# Shaping a minibinder for a putative Shewanella copper-dependent oxidase

The target is a putative copper-dependent oxidase from Shewanella, possibly one domain of it.

Target sequence: MMLRVVLFLMLFGTWQSMAAEVSPLVNIGSEWRYYDGSKAPNYQWHTVDFDDSNWSVGKAQFGYGEGDEVTETSFGEQATAKPIAQLFRHYFIVDSLPSEPLTLNLLVDDGAIIFINGQEAYRANLPAQYHVSAQATGTFIEHVWLSVPLDARLVKPGKNVIAVAVHQLSATSTDISFDLGLFY

Starting 70-residue minibinder: QSRRIRNFIITFMIEVKRLSPKLSDEEREAILRRLVEEEGLDFEKFMAGEGPTPEEINRVLRRYRAVVKQ

Computed backbone of the complex, before any changes:
């Protein structure tokens, strides 16, 4: 009832009213630390204690090749030898443990693996044995968002980290895309 | 399943605004109503997250993107 009224008012009303009724853990279009370098990434990049202070910072959507990115990431000097993966990290606060599954809304091209607090939470279009140099095993329809439930036990009270690797089909792929929302 | 769909409609609405930052809410609604109804769906129920599937929501979003980027 109340959520329906708030959503309807968002189309005819103020943005302020919508913000008061929505409390995501990770907002769509939020700021992430990212690594788009040519060197092999640190193998601990996805862990809780990894120091990402020297990584670049930007707002989602990330990527290249589509022209609608907020943050255009680099593919290095050679269009035919692009790094296969780009890495992203975001910190978020959980005030109390949720009792129901979380909602993950994900925009990604071509494949992704997601870790929450160092634990794998979701994987799409990647081989069963993950490694950071893996080629994606498939792709998504362009501009399609995924919506999946995640186990509430992946988060803890206080500071949490979500880490994402986005992988291309090949070193010659023409585009990459990433954005994410996480909701109670 | 309705909570997840409602959260997906929230994502959808954020994207609609990001895709059309210069349109008024009235202009956005006019386009959305047309597109939702062309899919054979009820606009008010769609926006409330009552009945639409993720596939239907994505189809409307992709068509909205195509309309506003012309």

Every structure and binding effect described here is computed rather than measured.

## Helices 1 and 4

What does N58W, in the binder's fourth helix, do?

Result: A predicted loss, so the starting design stays the reference, the design each new variant is built on and compared with. Binder N58 rests against target V144 and W145 and hydrogen-bonds to the W145 backbone. The variant cannot be placed reliably on the target, but a bulky indole is plausibly a poor substitute for a small amide so close to a strand.

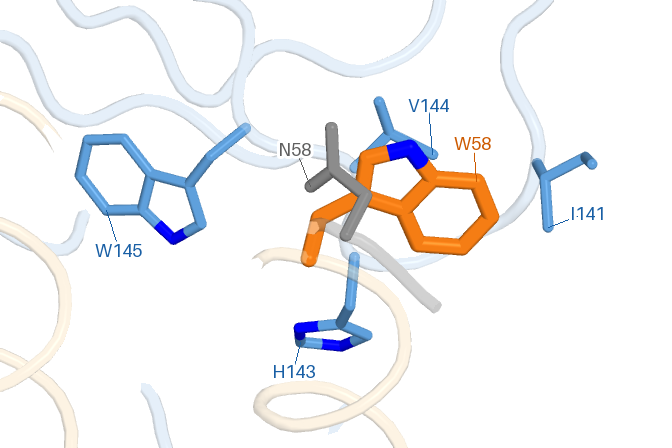
N58W beside target I141, H143, V144 and W145, with the old side chain gray, the new one orange and target residues blue. Throughout, dashed lines are the polar contacts of just the one model drawn; the text follows the consensus of the predictions, so the two can differ.

How does N7K+P54V, spanning helices 1 and 4, fare?

Result: The pair is computed to be favorable and becomes the reference. Binder K7 keeps the asparagine's contacts with target T103, N105 and F183, gives up a hydrogen bond to the Y184 backbone, and reaches V22. Binder V54 grazes target W145 and S147, where proline had no stable contact, and binder R4 gains a hydrogen bond to S147. Extra nonpolar contact may help, though neither substitution can be credited alone.

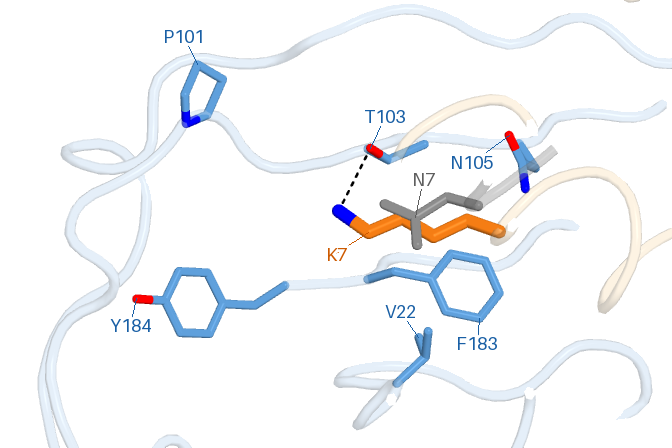
N7K among target V22, T103, N105, F183 and Y184.

What about E15N+R65K, on the same two helices?

Result: This is a large predicted loss, and the pair is dropped. In the reference, binder E15 lies against target W145, while binder R65 forms salt bridges with target E66 and D68 and hydrogen-bonds to H143. Lysine keeps the charge but lacks arginine's broad, branched tip, and asparagine is shorter than glutamate. Either could matter, and the variant has no dependable modelled complex to consult.

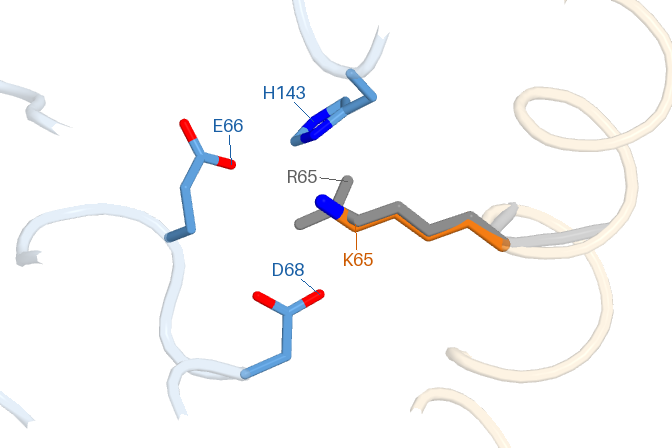
R65K, overlaid on the earlier design's pose, near target E66, D68 and H143.

## Facing the target's N-terminal helix

What happens with I10V in helix 1?

Result: A predicted gain, and V10 is carried forward. Binder I10 touches target V22, whereas valine touches both A19 and V22. The smaller branched side chain may let the binder sit more snugly against the end of the target's helix.

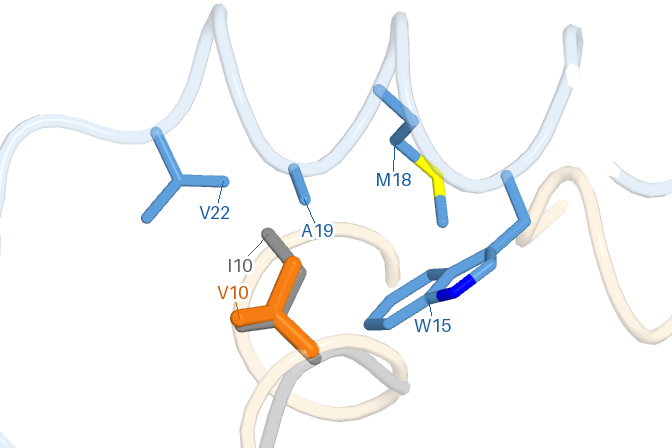
I10V with target W15, M18, A19 and V22.

How does the design respond to M13K+E29D, in helices 1 and 2?

Result: The combination is computed to be unfavorable and is not kept. Binder K13 retains methionine's contact with target W15, adds M18 and hydrogen-bonds to the T14 backbone. Binder D29 trades packing against target F8 and F12 for hydrogen bonds to T14 and W15. Other contacts shift too, with binder V10 leaving target A19 and binder R18 leaving target Q61. The new hydrogen bonds may not repay the cost of drawing charges onto a largely greasy surface.

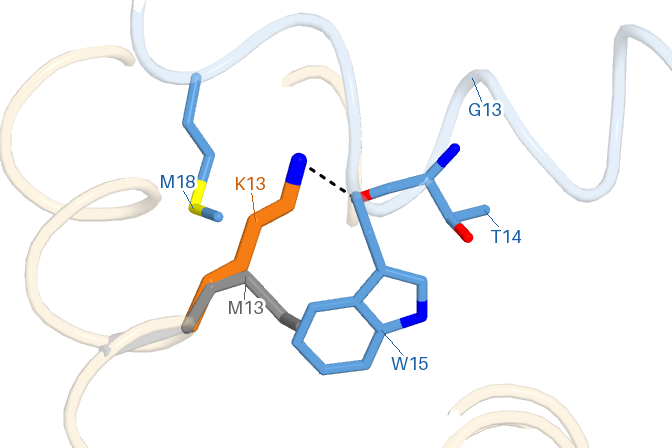
M13K beside target T14, W15 and M18.

And M13L on its own?

Result: The prediction is essentially unchanged, so M13 stays. Leucine holds target W15 and adds M18, which also gains a contact with binder V10 and loses one with binder R6. Either hydrophobic side chain seems adequate here.

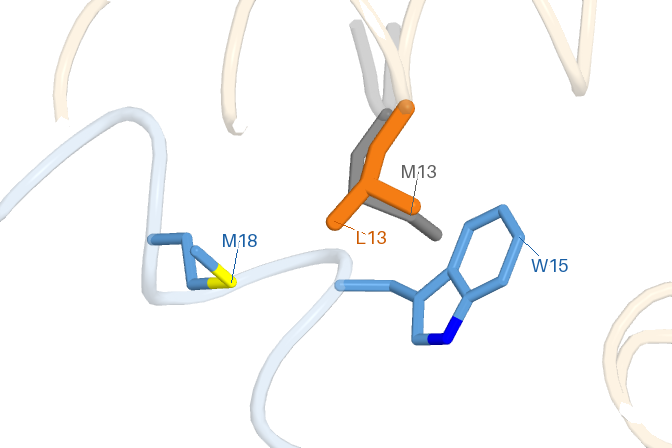
M13L next to target W15 and M18.

## Along the target's strands and loops

What does K7H, in helix 1, bring?

Result: Histidine is computed to be favorable and joins the reference. It keeps lysine's contacts with target V22, T103 and F183, including the T103 hydrogen bond. It also lies against Y184 and hydrogen-bonds to that residue's backbone, while its own backbone bonds to target N105. Elsewhere, binder R3 meets target E100, binder R4 meets target T103, and binder K69 forms a salt bridge with target D68. A compact polar ring may suit this partly aromatic, partly polar site.

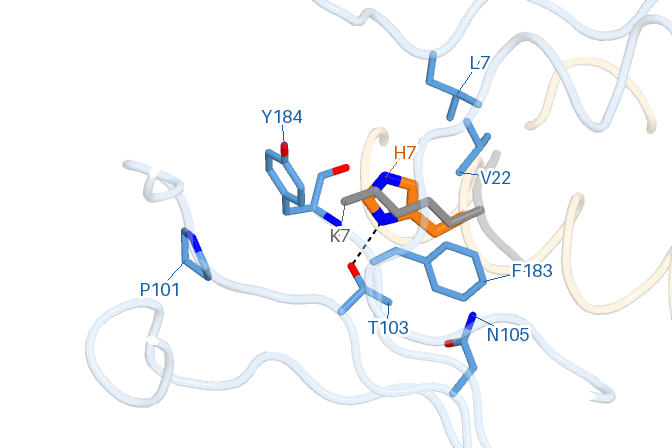
K7H surrounded by target V22, T103, N105, F183 and Y184.

What follows from R18N+N58E, in helices 1 and 4?

Result: A large predicted loss leaves the reference as it is. Binder R18 touches target Q61 and holds D68 through a salt bridge and a hydrogen bond to its backbone, while binder N58 bonds to the target's W145 backbone. No trustworthy placement emerges for the variant. Asparagine probably cannot replace arginine's reach and charge, and glutamate lacks the side-chain donor of N58, but their separate costs are unknown.

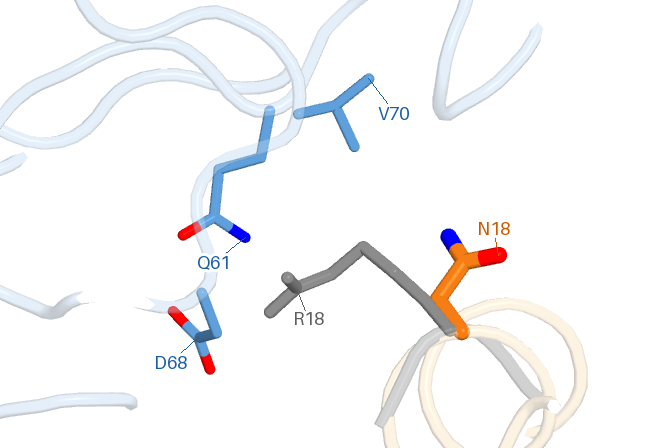
R18N, superimposed on the earlier design's pose, with target Q61, D68 and V70.

Does I14A, in helix 1, make a difference?

Result: It gives a predicted gain and is adopted. Alanine touches target I28 just as isoleucine does, and binder V10 picks up target F183. Removing bulk may let helix 1 settle more comfortably, although the contacts explain little more.

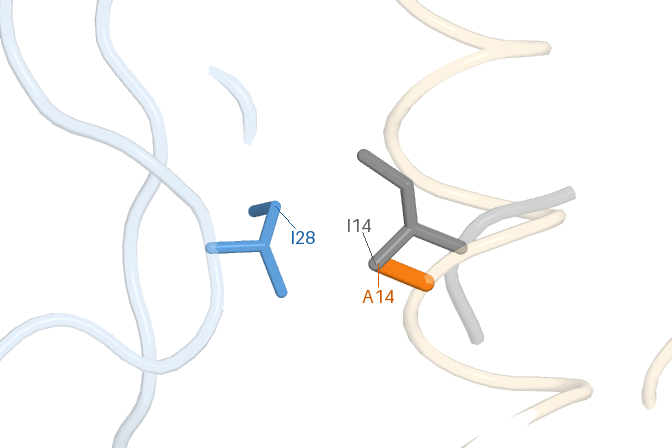
I14A opposite target I28.

How does R62H, in helix 4, compare?

Result: It is computed to be about neutral, and R62 remains. The arginine only brushes target I141 through V144, and histidine makes no lasting contact, so there is apparently little to lose.

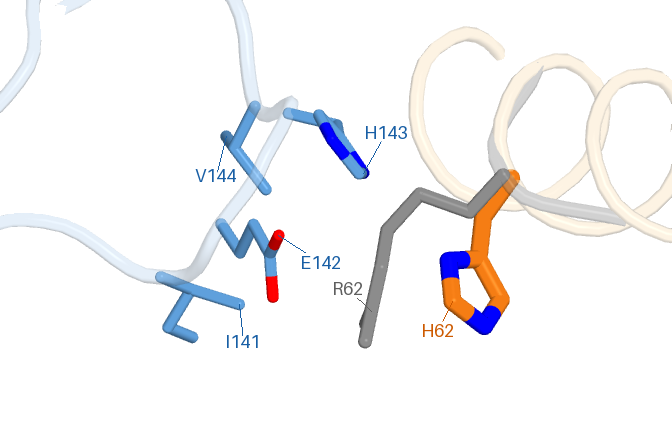
R62H near target I141, E142, H143 and V144.

## Helices 2 and 3

What is the effect of E29A in helix 2?

Result: No real change is predicted, and the reference keeps E29. Glutamate lies against target F12, and alanine against target F8 and F12. The negative charge appears dispensable.

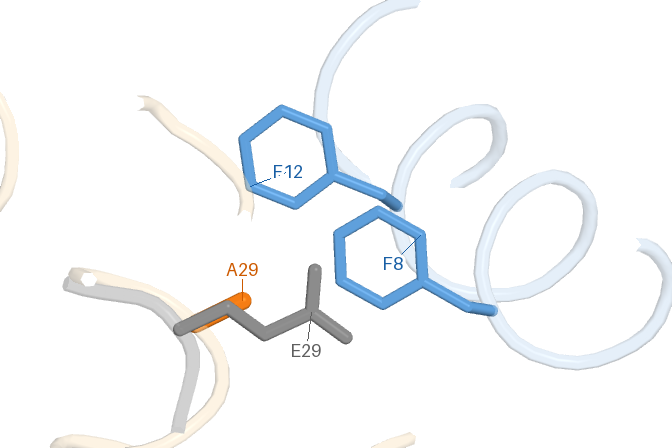
E29A with target F8 and F12.

What if the substitution is E29W instead?

Result: This too is computed to be roughly neutral and is not adopted. Tryptophan spreads beyond target F12 to the target's F8, L11 and W15, while binder V10 loses target F183. With both small and large side chains tolerated, position 29 probably contributes little through packing.

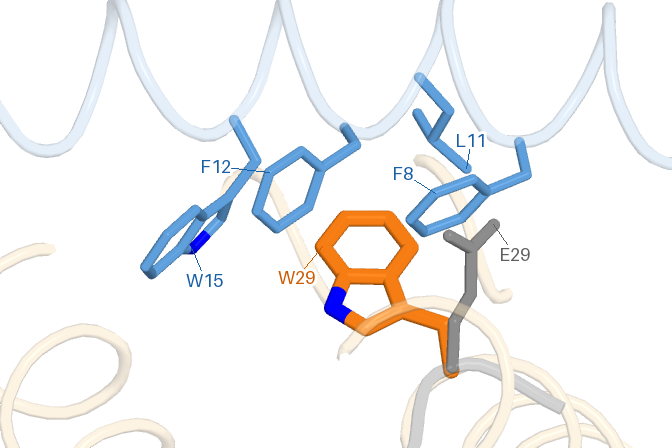
E29W alongside target F8, L11, F12 and W15.

Where does E44L, in helix 3, lead?

Result: To a predicted loss, so E44 stays. Glutamate only skims target L11, whereas leucine packs against it, as does binder F43. Binder E29 also gains target F8. These added contacts do not explain the outcome.

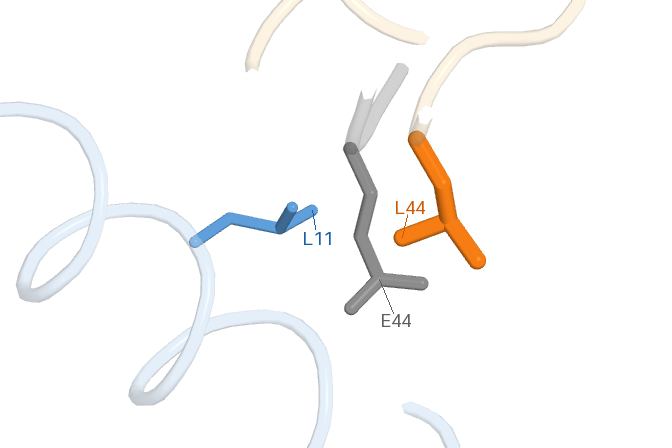
E44L beside target L11.

## Across helices 1 and 4

How does R4M+N58F turn out?

Result: It is computed to be strongly unfavorable and is discarded. Binder M4 touches target T103, V148 and P149 but loses arginine's hydrogen bonds to S147. Binder F58 touches target H143 and V144 but loses the bond to the W145 backbone, and binder F8 parts from target N105. Nonpolar contact seems a poor exchange for hydrogen bonds along this stretch, though the blame cannot be divided between the substitutions.

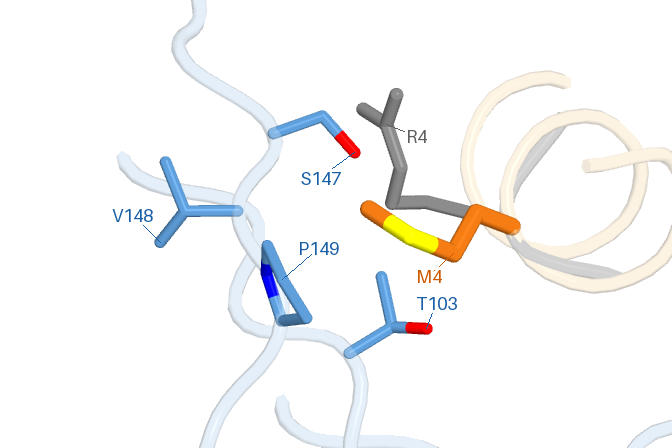
R4M with target T103, S147, V148 and P149.

What comes of H7N+K69R?

Result: The pair is a predicted loss, and the reference stands. Binder N7 keeps the hydrogen bonds to target T103 and N105 and bonds to the Y184 backbone, which H7 no longer does in this reference. However, it gives up packing against V22 and Y184. Binder R69 loses lysine's salt bridge with target D68, and binder V10 slips off target F183. Either substitution could be responsible.

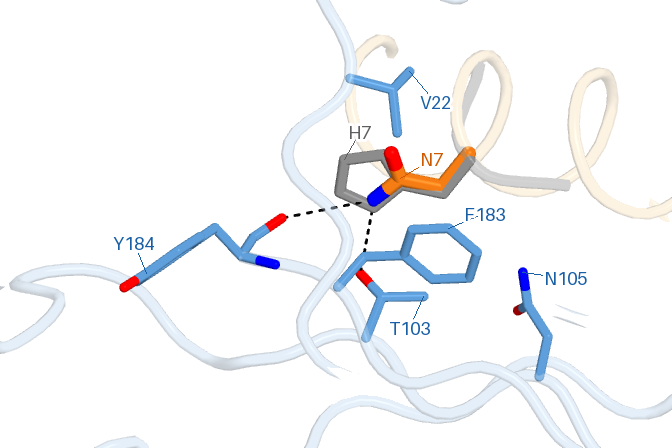
H7N among target V22, T103, N105, F183 and Y184.

## What the target wants from a binder

The best design carries N7H+I10V+I14A+P54V. It is a large predicted gain over the start, and its interface is modelled with confidence.

Final sequence: QSRRIRHFIVTFMAEVKRLSPKLSDEEREAILRRLVEEEGLDFEKFMAGEGPTVEEINRVLRRYRAVVKQ

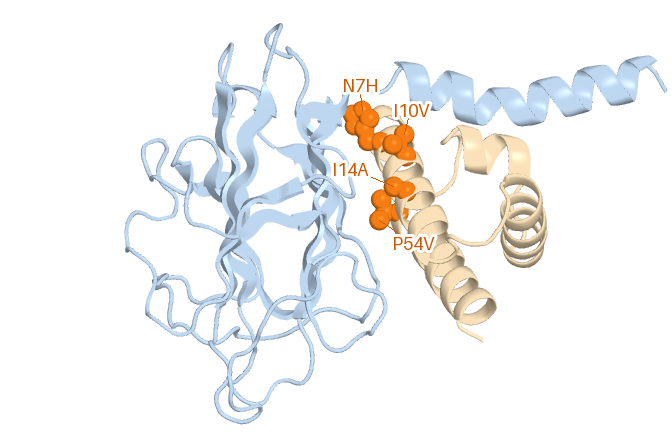
The final complex, with the target pale blue, the binder pale orange and side chains that differ from the start as orange spheres.

Helix 1 carries most of the modelled interface, with binder F8 and T11, neither of them varied, against target N105 and W145. The predictions favor histidine at binder position 7, where it both packs and hydrogen-bonds, and modest nonpolar side chains nearby: valine at 10 and alanine at 14. Methionine and leucine serve about equally at 13.

Around that core, they favor keeping the polar contacts. Binder N58 and R4 hydrogen-bond to target W145 and S147 respectively, and the positively charged R18, R65 and K69 gather around target D68. Of these binder residues, only N58 is tested alone, so the case for the others rests on paired substitutions.

The predictions argue against bulky aromatics at binder position 58, leucine at 44, and lysine at 13 combined with aspartate at 29. Position 62 tolerates histidine and position 29 tolerates alanine or tryptophan, without benefit. Touching more of this target does not by itself improve predicted binding.